A methionine on an exposed β-strand, its flexible, oily side chain set among lysines and arginines, marks the site on TBC1D23 considered here. The target protein comes from Flustrina, and the sequence may represent a single domain of it. The binder is a miniprotein of 66 residues.

Target sequence: MDKSKRRQLYTRDSTAQLMALGSSGMTDERSEIGTVMLLKDISESKSTRFHCDCEHVKDSEQLIPSYLVVTDKYLYVLRMTEQENRYIVKLRRQISTIMKITKKARAPDVIKIEYGSRDQTDTHITDTDKFRIPKKADTFIHVLKSIRSSPSPPRSST

Starting binder: QRPDELEIYAFDGDDHVFVFRLTEEELEEARQRFARERGLSPDSSDFFESSFFDSFARWYERLRSQ

All the structures described, and every gain, loss or lack of change, are estimated by computation rather than measured.

In the starting model, the binder's first strand and its adjoining loops run alongside the target's strand. Binder residues Glu5, Glu7, Tyr9 and Phe11 form backbone hydrogen bonds with target residues Ala105, Lys103, Ile101 and Met99, respectively. The binder's second helix adds Phe53, against the target's Lys100, and Asp54, in a salt bridge with the target's Arg118. Each trial alters the parent sequence, the best design up to that point. Because the binder ends at position 66, every residue numbered higher belongs to the target.

Trial 1 combines Phe11→Tyr and Asp14→Gln. Phe11 lies in a loop and rests against Ile98, Met99, Ile101, Lys145 and Arg148, while Asp14 only grazes Arg155. The modelled interaction gets much weaker, and the binder can no longer be placed reliably. A hydroxyl may be hard to accommodate among these largely nonpolar contacts, although the lost negative charge could also matter.

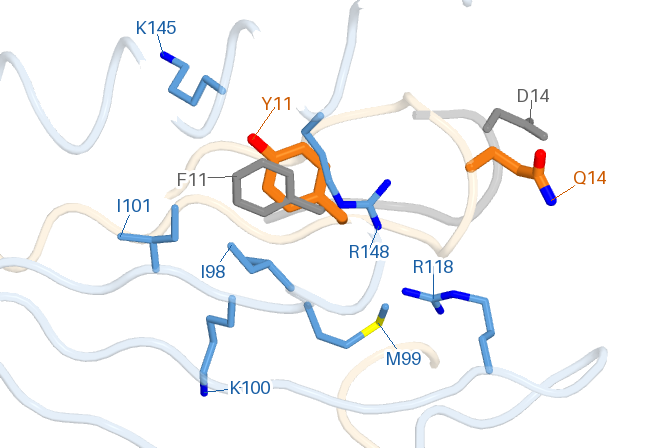
Phe11→Tyr and Asp14→Gln near Ile98, Met99, Ile101 and Arg148, with old side chains in gray, new ones in orange and target residues in blue. Only one of the repeated predictions is pictured each time, with dashes for its possible hydrogen bonds; the text follows the consensus of the predictions, so the two can differ.

Trial 2 makes Glu5→Asp and Val19→Leu. Glu5 bonds to Ala105 through its backbone, and Val19, on the second strand, brushes Lys145. Conservative as these substitutions look, they leave a far weaker modelled interaction with no dependable binding position. Aspartate and leucine both favor extended backbones less than the residues they replace, which might unsettle the strand pairing.

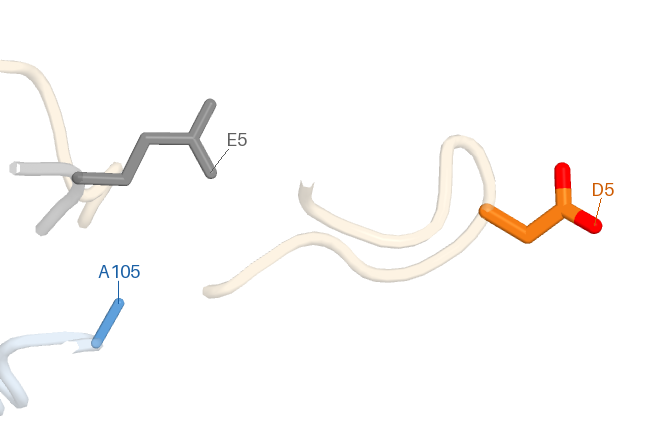
Glu5→Asp beside Ala105, with the variant laid onto the parent's pose.

Trial 3 tests Asp4→Trp alone, at a loop position in faint contact with Arg106. The modelled interaction weakens sharply, and no convincing complex forms. So slight a contact does not explain the effect, though an acid may suit this basic neighborhood better than a large hydrophobic ring.

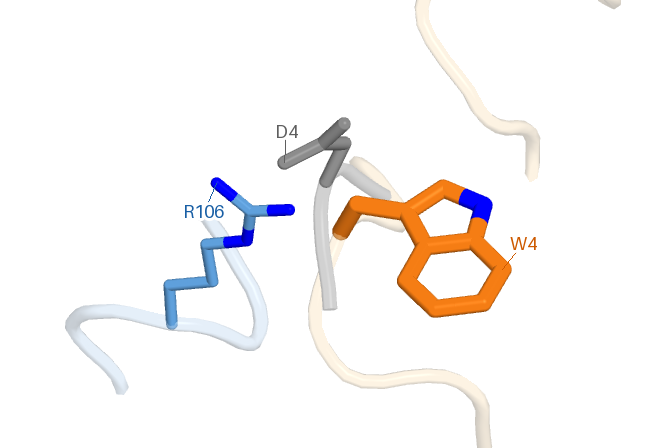
Asp4→Trp near Arg106.

In trial 4, Leu6→Gln accompanies Tyr9→Trp, both on the first strand. Leu6 lies against Thr102 and Lys104, and Tyr9 against Ile101, Ile141 and Lys145. The result is a much weaker modelled interaction and an uncertain placement. Glutamine makes one contact polar while tryptophan enlarges the other, and either could be responsible.

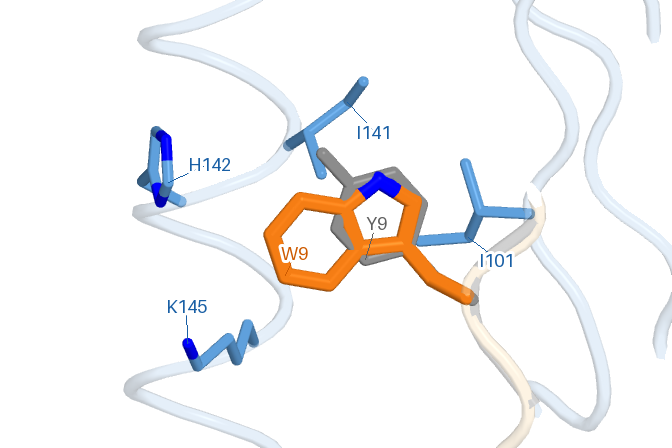
Tyr9→Trp among Ile101, Ile141, His142 and Lys145.

Trial 5 changes only the leucine that covers Thr102 and Lys104, with Leu6→Ser. The modelled interaction gets weaker. Serine scarcely reaches Thr102, Lys103 or Lys104, and neighboring Glu7 loses its packing against Lys103. Leucine probably supplies enough nonpolar surface to meet the threonine's methyl group and the hydrocarbon stem of the lysine.

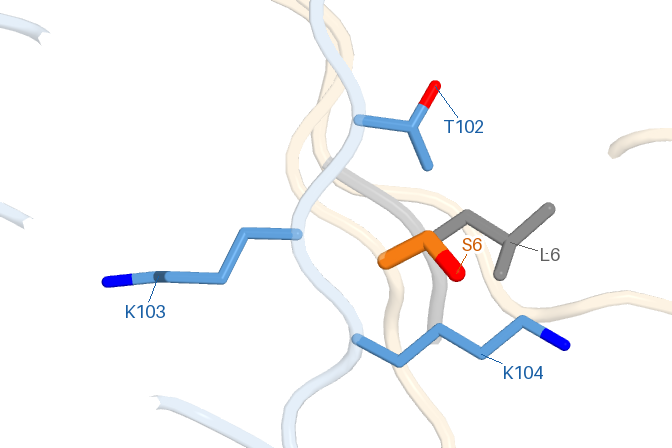
Leu6→Ser opposite Thr102, Lys103 and Lys104.

Trial 6 pairs Phe11→Arg with Gly13→Met, replacing the ring that lies on Ile98, Met99 and Ile101 and a loop glycine that skims Arg118. A large drop in the strength of the modelled interaction follows, with no reliable arrangement of the two chains. Arginine would bring positive charge to a greasy patch bordered by Lys145 and Arg148, and methionine might crowd the loop. Their effects cannot be separated.

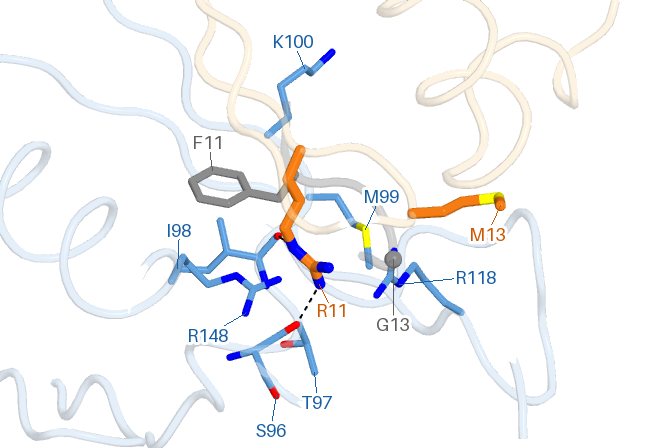
Phe11→Arg and Gly13→Met near Ile98, Met99, Arg118 and Arg148.

Trial 7 introduces Pro3→Trp and Leu6→Trp. Pro3 sits against Arg106 in the amino-terminal loop, and Leu6 against Thr102 and Lys104. The modelled interaction becomes far weaker, leaving the binder's position unresolved. The two indole rings may be too bulky for this stretch, so nonpolar surface alone does not seem sufficient.

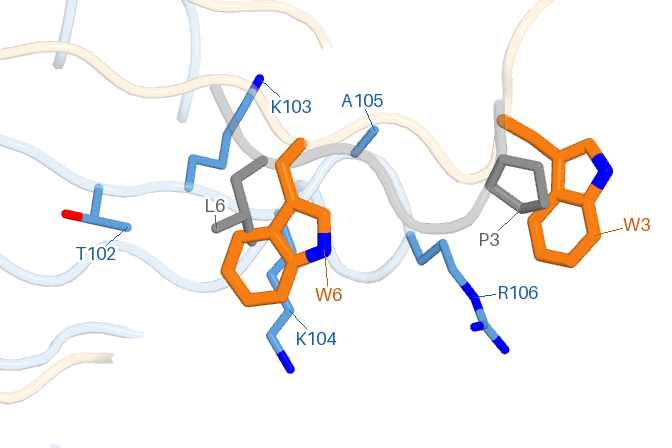
Pro3→Trp and Leu6→Trp along the target segment from Thr102 to Arg106.

Trial 8 joins Asp4→Leu to Ser50→Met. Asp4 is at the margin of Arg106, and Ser50, in the second helix, just reaches Thr123. Here the modelled interaction is much weaker and yields no trustworthy complex. As in trial 3, a hydrophobic residue replaces Asp4, so that substitution could account for the loss without any contribution from methionine.

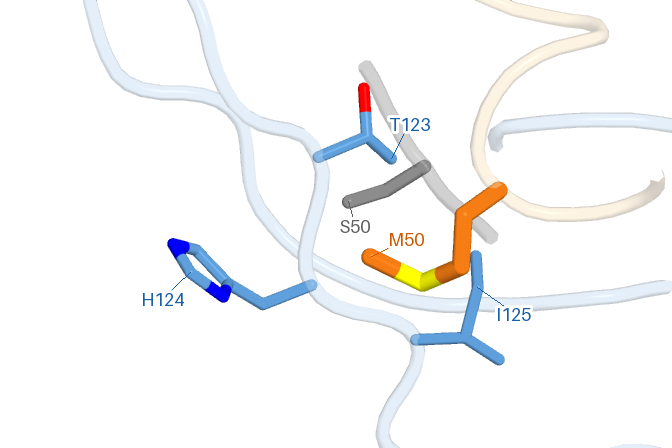
Ser50→Met near Thr123, His124 and Ile125.

Trial 9 makes Ser50→Arg by itself, again replacing the serine that lightly touches Thr123. The modelled interaction gets stronger, and Arg50 enters the parent sequence. The longer side chain now packs against Thr123. Its reach probably lets it bridge a gap that serine leaves open, even though it adds positive charge near a basic site.

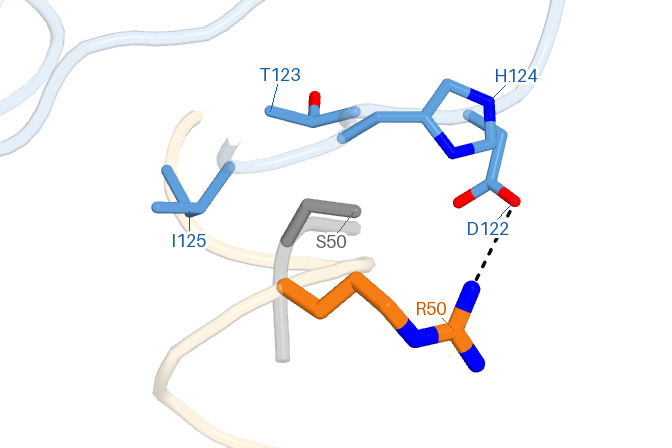
Ser50→Arg beside the target loop from Asp122 to Ile125.

Trial 10 combines Glu49→Asn with Phe53→Trp. Glu49, in the loop before the second helix, has no persistent target contact, whereas Phe53 leans on Lys100. Together they strengthen the modelled interaction, and both are carried forward. Trp53 covers Met99 as well as Lys100 and hydrogen-bonds to the Met99 backbone, which the indole NH allows and a phenyl ring cannot. Asn49 lightly touches Thr123, His124 and Ile125. The tryptophan offers the clearer explanation, but neither substitution is tested alone.

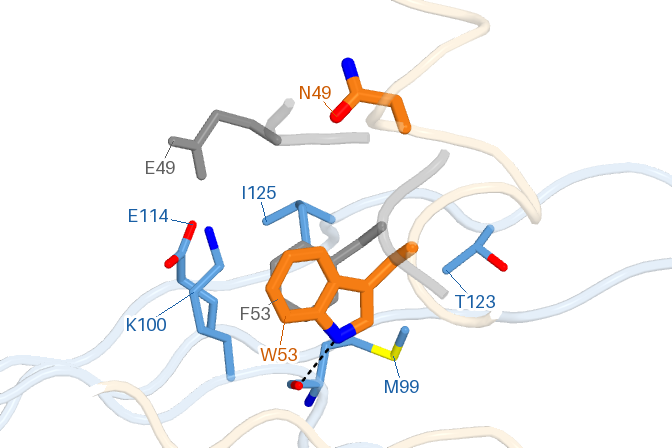
Glu49→Asn and Phe53→Trp with Met99, Lys100, Thr123 and Ile125.

Trial 11 tests Glu5→Leu, at the residue whose backbone pairs with Ala105. The modelled interaction weakens, and the substitution is discarded. That backbone bond survives, and the binder's Arg2 and Asp4 gain hydrogen bonds to the Ala105–Arg106 loop, but the distant Asp54–Arg118 salt bridge disappears. Lost negative charge may contribute, though the outcome with aspartate in trial 2 cautions against assuming that any acid will serve.

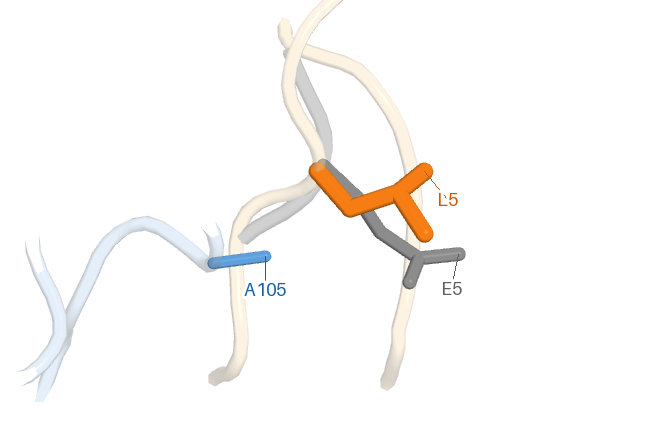
Glu5→Leu beside Ala105.

Trial 12 makes Asp15→Glu and Arg50→Lys. In the parent sequence, the loop residue Asp15 forms a salt bridge with Arg148, and Arg50 has a backbone hydrogen bond with Thr123. Although both charges are preserved, the modelled interaction is far weaker. Neither new residue keeps a lasting target contact. Trp53 also lets go of Met99, and Asp12 loses its backbone bond to Arg148, while Phe11 gains contact with Lys145. Side-chain shape seems to matter at one or both positions.

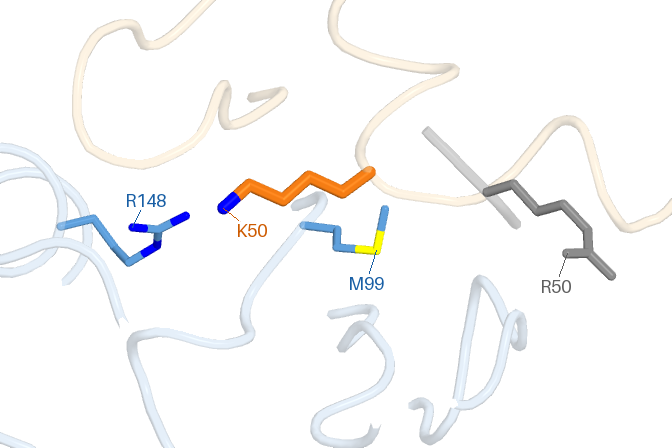
Arg50→Lys with Met99 and Arg148, the parent laid onto the new pose.

Trial 13 applies Pro3→Arg to a proline that now only brushes Ala105 and Arg106. A weaker modelled interaction results. Arg3 finds no stable partner, and the Asp54–Arg118 salt bridge is lost. Proline may help by restraining the terminal loop, a role that neither arginine nor the tryptophan of trial 7 could fill.

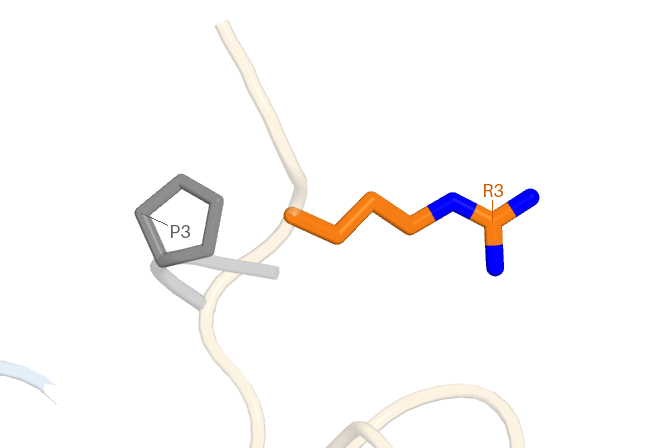
Pro3→Arg, with the parent laid onto the new pose and no target residue near enough to draw.

Trial 14 combines Pro3→Arg, beside Ala105 and Arg106, with Val17→Ile, at a loop position resting on Lys145. This time the modelled interaction gets much weaker. Arg3 grazes the same residues as proline, and Ile17 still meets Lys145. Elsewhere, Asp54 loses its salt bridge, and Arg50 lies against Met99, near the like charges of Arg118 and Arg148. Comparison with trial 13 suggests that isoleucine adds to the loss, though its contacts do not show why.

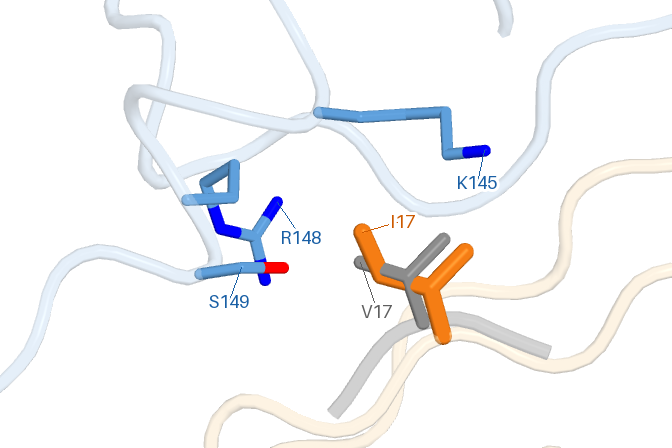
Val17→Ile near Lys145, Arg148 and Ser149.

Trial 15 pairs Arg2→Asp with Ser51→Arg. Arg2 glances off Ala105, and Ser51, in the second helix, is at the fringe of Asp122 and Thr123. The modelled interaction is essentially unchanged, so the parent sequence stands. Asp2 makes a backbone hydrogen bond to Arg106, and Arg51 makes one to Thr123 along with a salt bridge to Asp122. Asp4 and Phe11 gain packing, while Leu6 slips off Thr102. The gains may be offset by that loss, or be too exposed to water to add much.

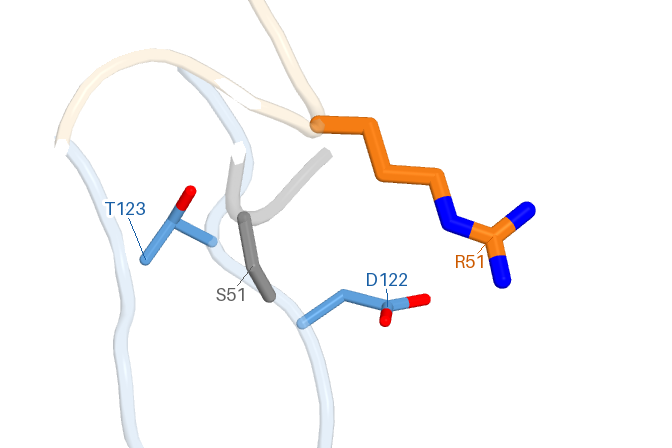
Ser51→Arg beside Asp122 and Thr123, with the parent laid onto the new pose.

Trial 16 makes Asp12→Pro and Gly13→Ala in the loop after the first strand. Asp12 bonds to Arg148 through its backbone, and Gly13 makes slight contact with Arg118. The modelled interaction grows stronger, and the pair joins the parent sequence. Pro12 keeps the bond to Arg148, Ala13 packs against Arg118, and Pro3 gains a backbone bond to Arg106, although the Asp15–Arg148 salt bridge is lost. Both substitutions restrict backbone motion and may together hold the loop in a suitable shape.

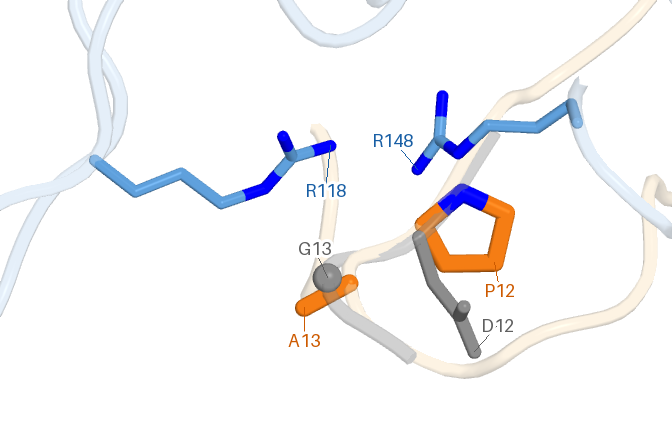
Asp12→Pro and Gly13→Ala near Arg118 and Arg148.

Trial 17 tests Phe48→Thr, at a loop residue with no consistent target contact. The outcome is a stronger modelled interaction, and the substitution is kept. Thr48 packs against Ile125 and pairs with it backbone to backbone. A small β-branched residue favors an extended conformation, which probably helps this segment line up with the target loop.

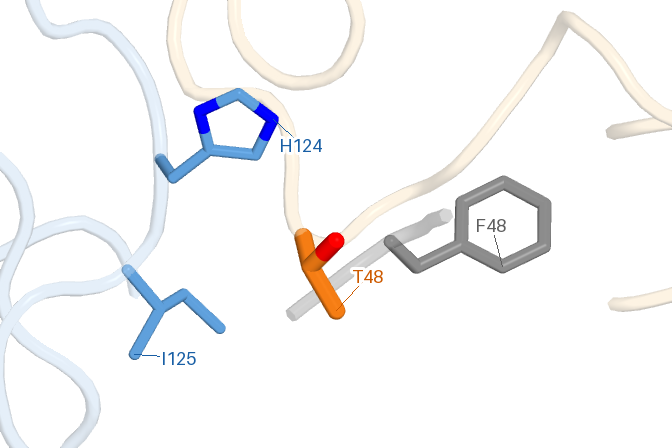
Phe48→Thr beside His124 and Ile125.

The best design overall is that of trial 17, carrying Asp12→Pro, Gly13→Ala, Phe48→Thr, Glu49→Asn, Ser50→Arg and Phe53→Trp. Its modelled interaction is far stronger than that of the starting binder, and its interface is predicted with confidence.

Final binder: QRPDELEIYAFPADDHVFVFRLTEEELEEARQRFARERGLSPDSSDFTNRSFWDSFARWYERLRSQ

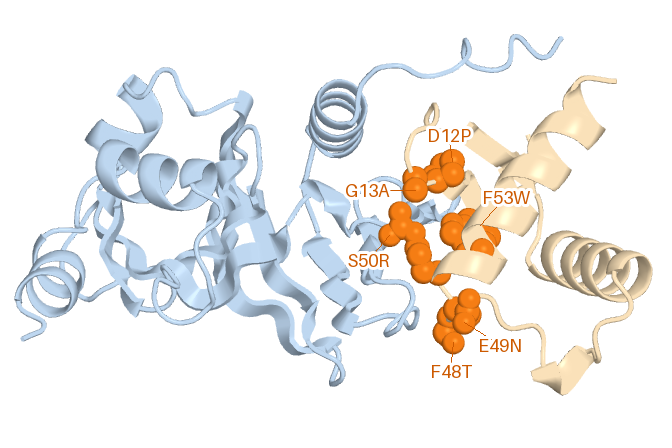
The final complex, with the target in pale blue, the binder in pale orange and side chains that differ from the start as orange spheres.

The predictions favor a binder that pairs its backbone with the target from Met99 to Ala105 and covers the nearby nonpolar surface with closely fitting side chains. That means leucine at position 6 against Thr102 and Lys104, tyrosine at 9 against Ile101 and Ile141, and phenylalanine at 11 over Ile98, Met99 and Ile101. The aromatic preferences are less certain, since both positions are varied only in pairs. Glu7 supplies an acid for Lys103, valine at 17 suits Lys145, and proline and alanine at 12 and 13 together suit the loop beside Arg148.

The predictions also favor a second contact area, built from residues 48 to 53. Threonine at 48 meets Ile125, asparagine at 49 hydrogen-bonds to Thr123, and tryptophan at 53 offers Met99 both a ring and a hydrogen-bond donor. Position 50 favors arginine, which in the final model packs on Met99 and Thr123 and bonds to the backbones of Thr97, Ile98 and Gly116, despite the positive charges nearby.

The models argue against hydrophobic replacements for Asp4 and Glu5, against replacing Pro3, and against a small polar residue at position 6. With less certainty, they disfavor added polarity at 11 and lysine at 50. Salt bridges are a poor guide by themselves: the final design lacks those that Asp15 and Asp54 make at the start, and its predicted advantage comes with closer packing and more hydrogen bonds to the target's backbone.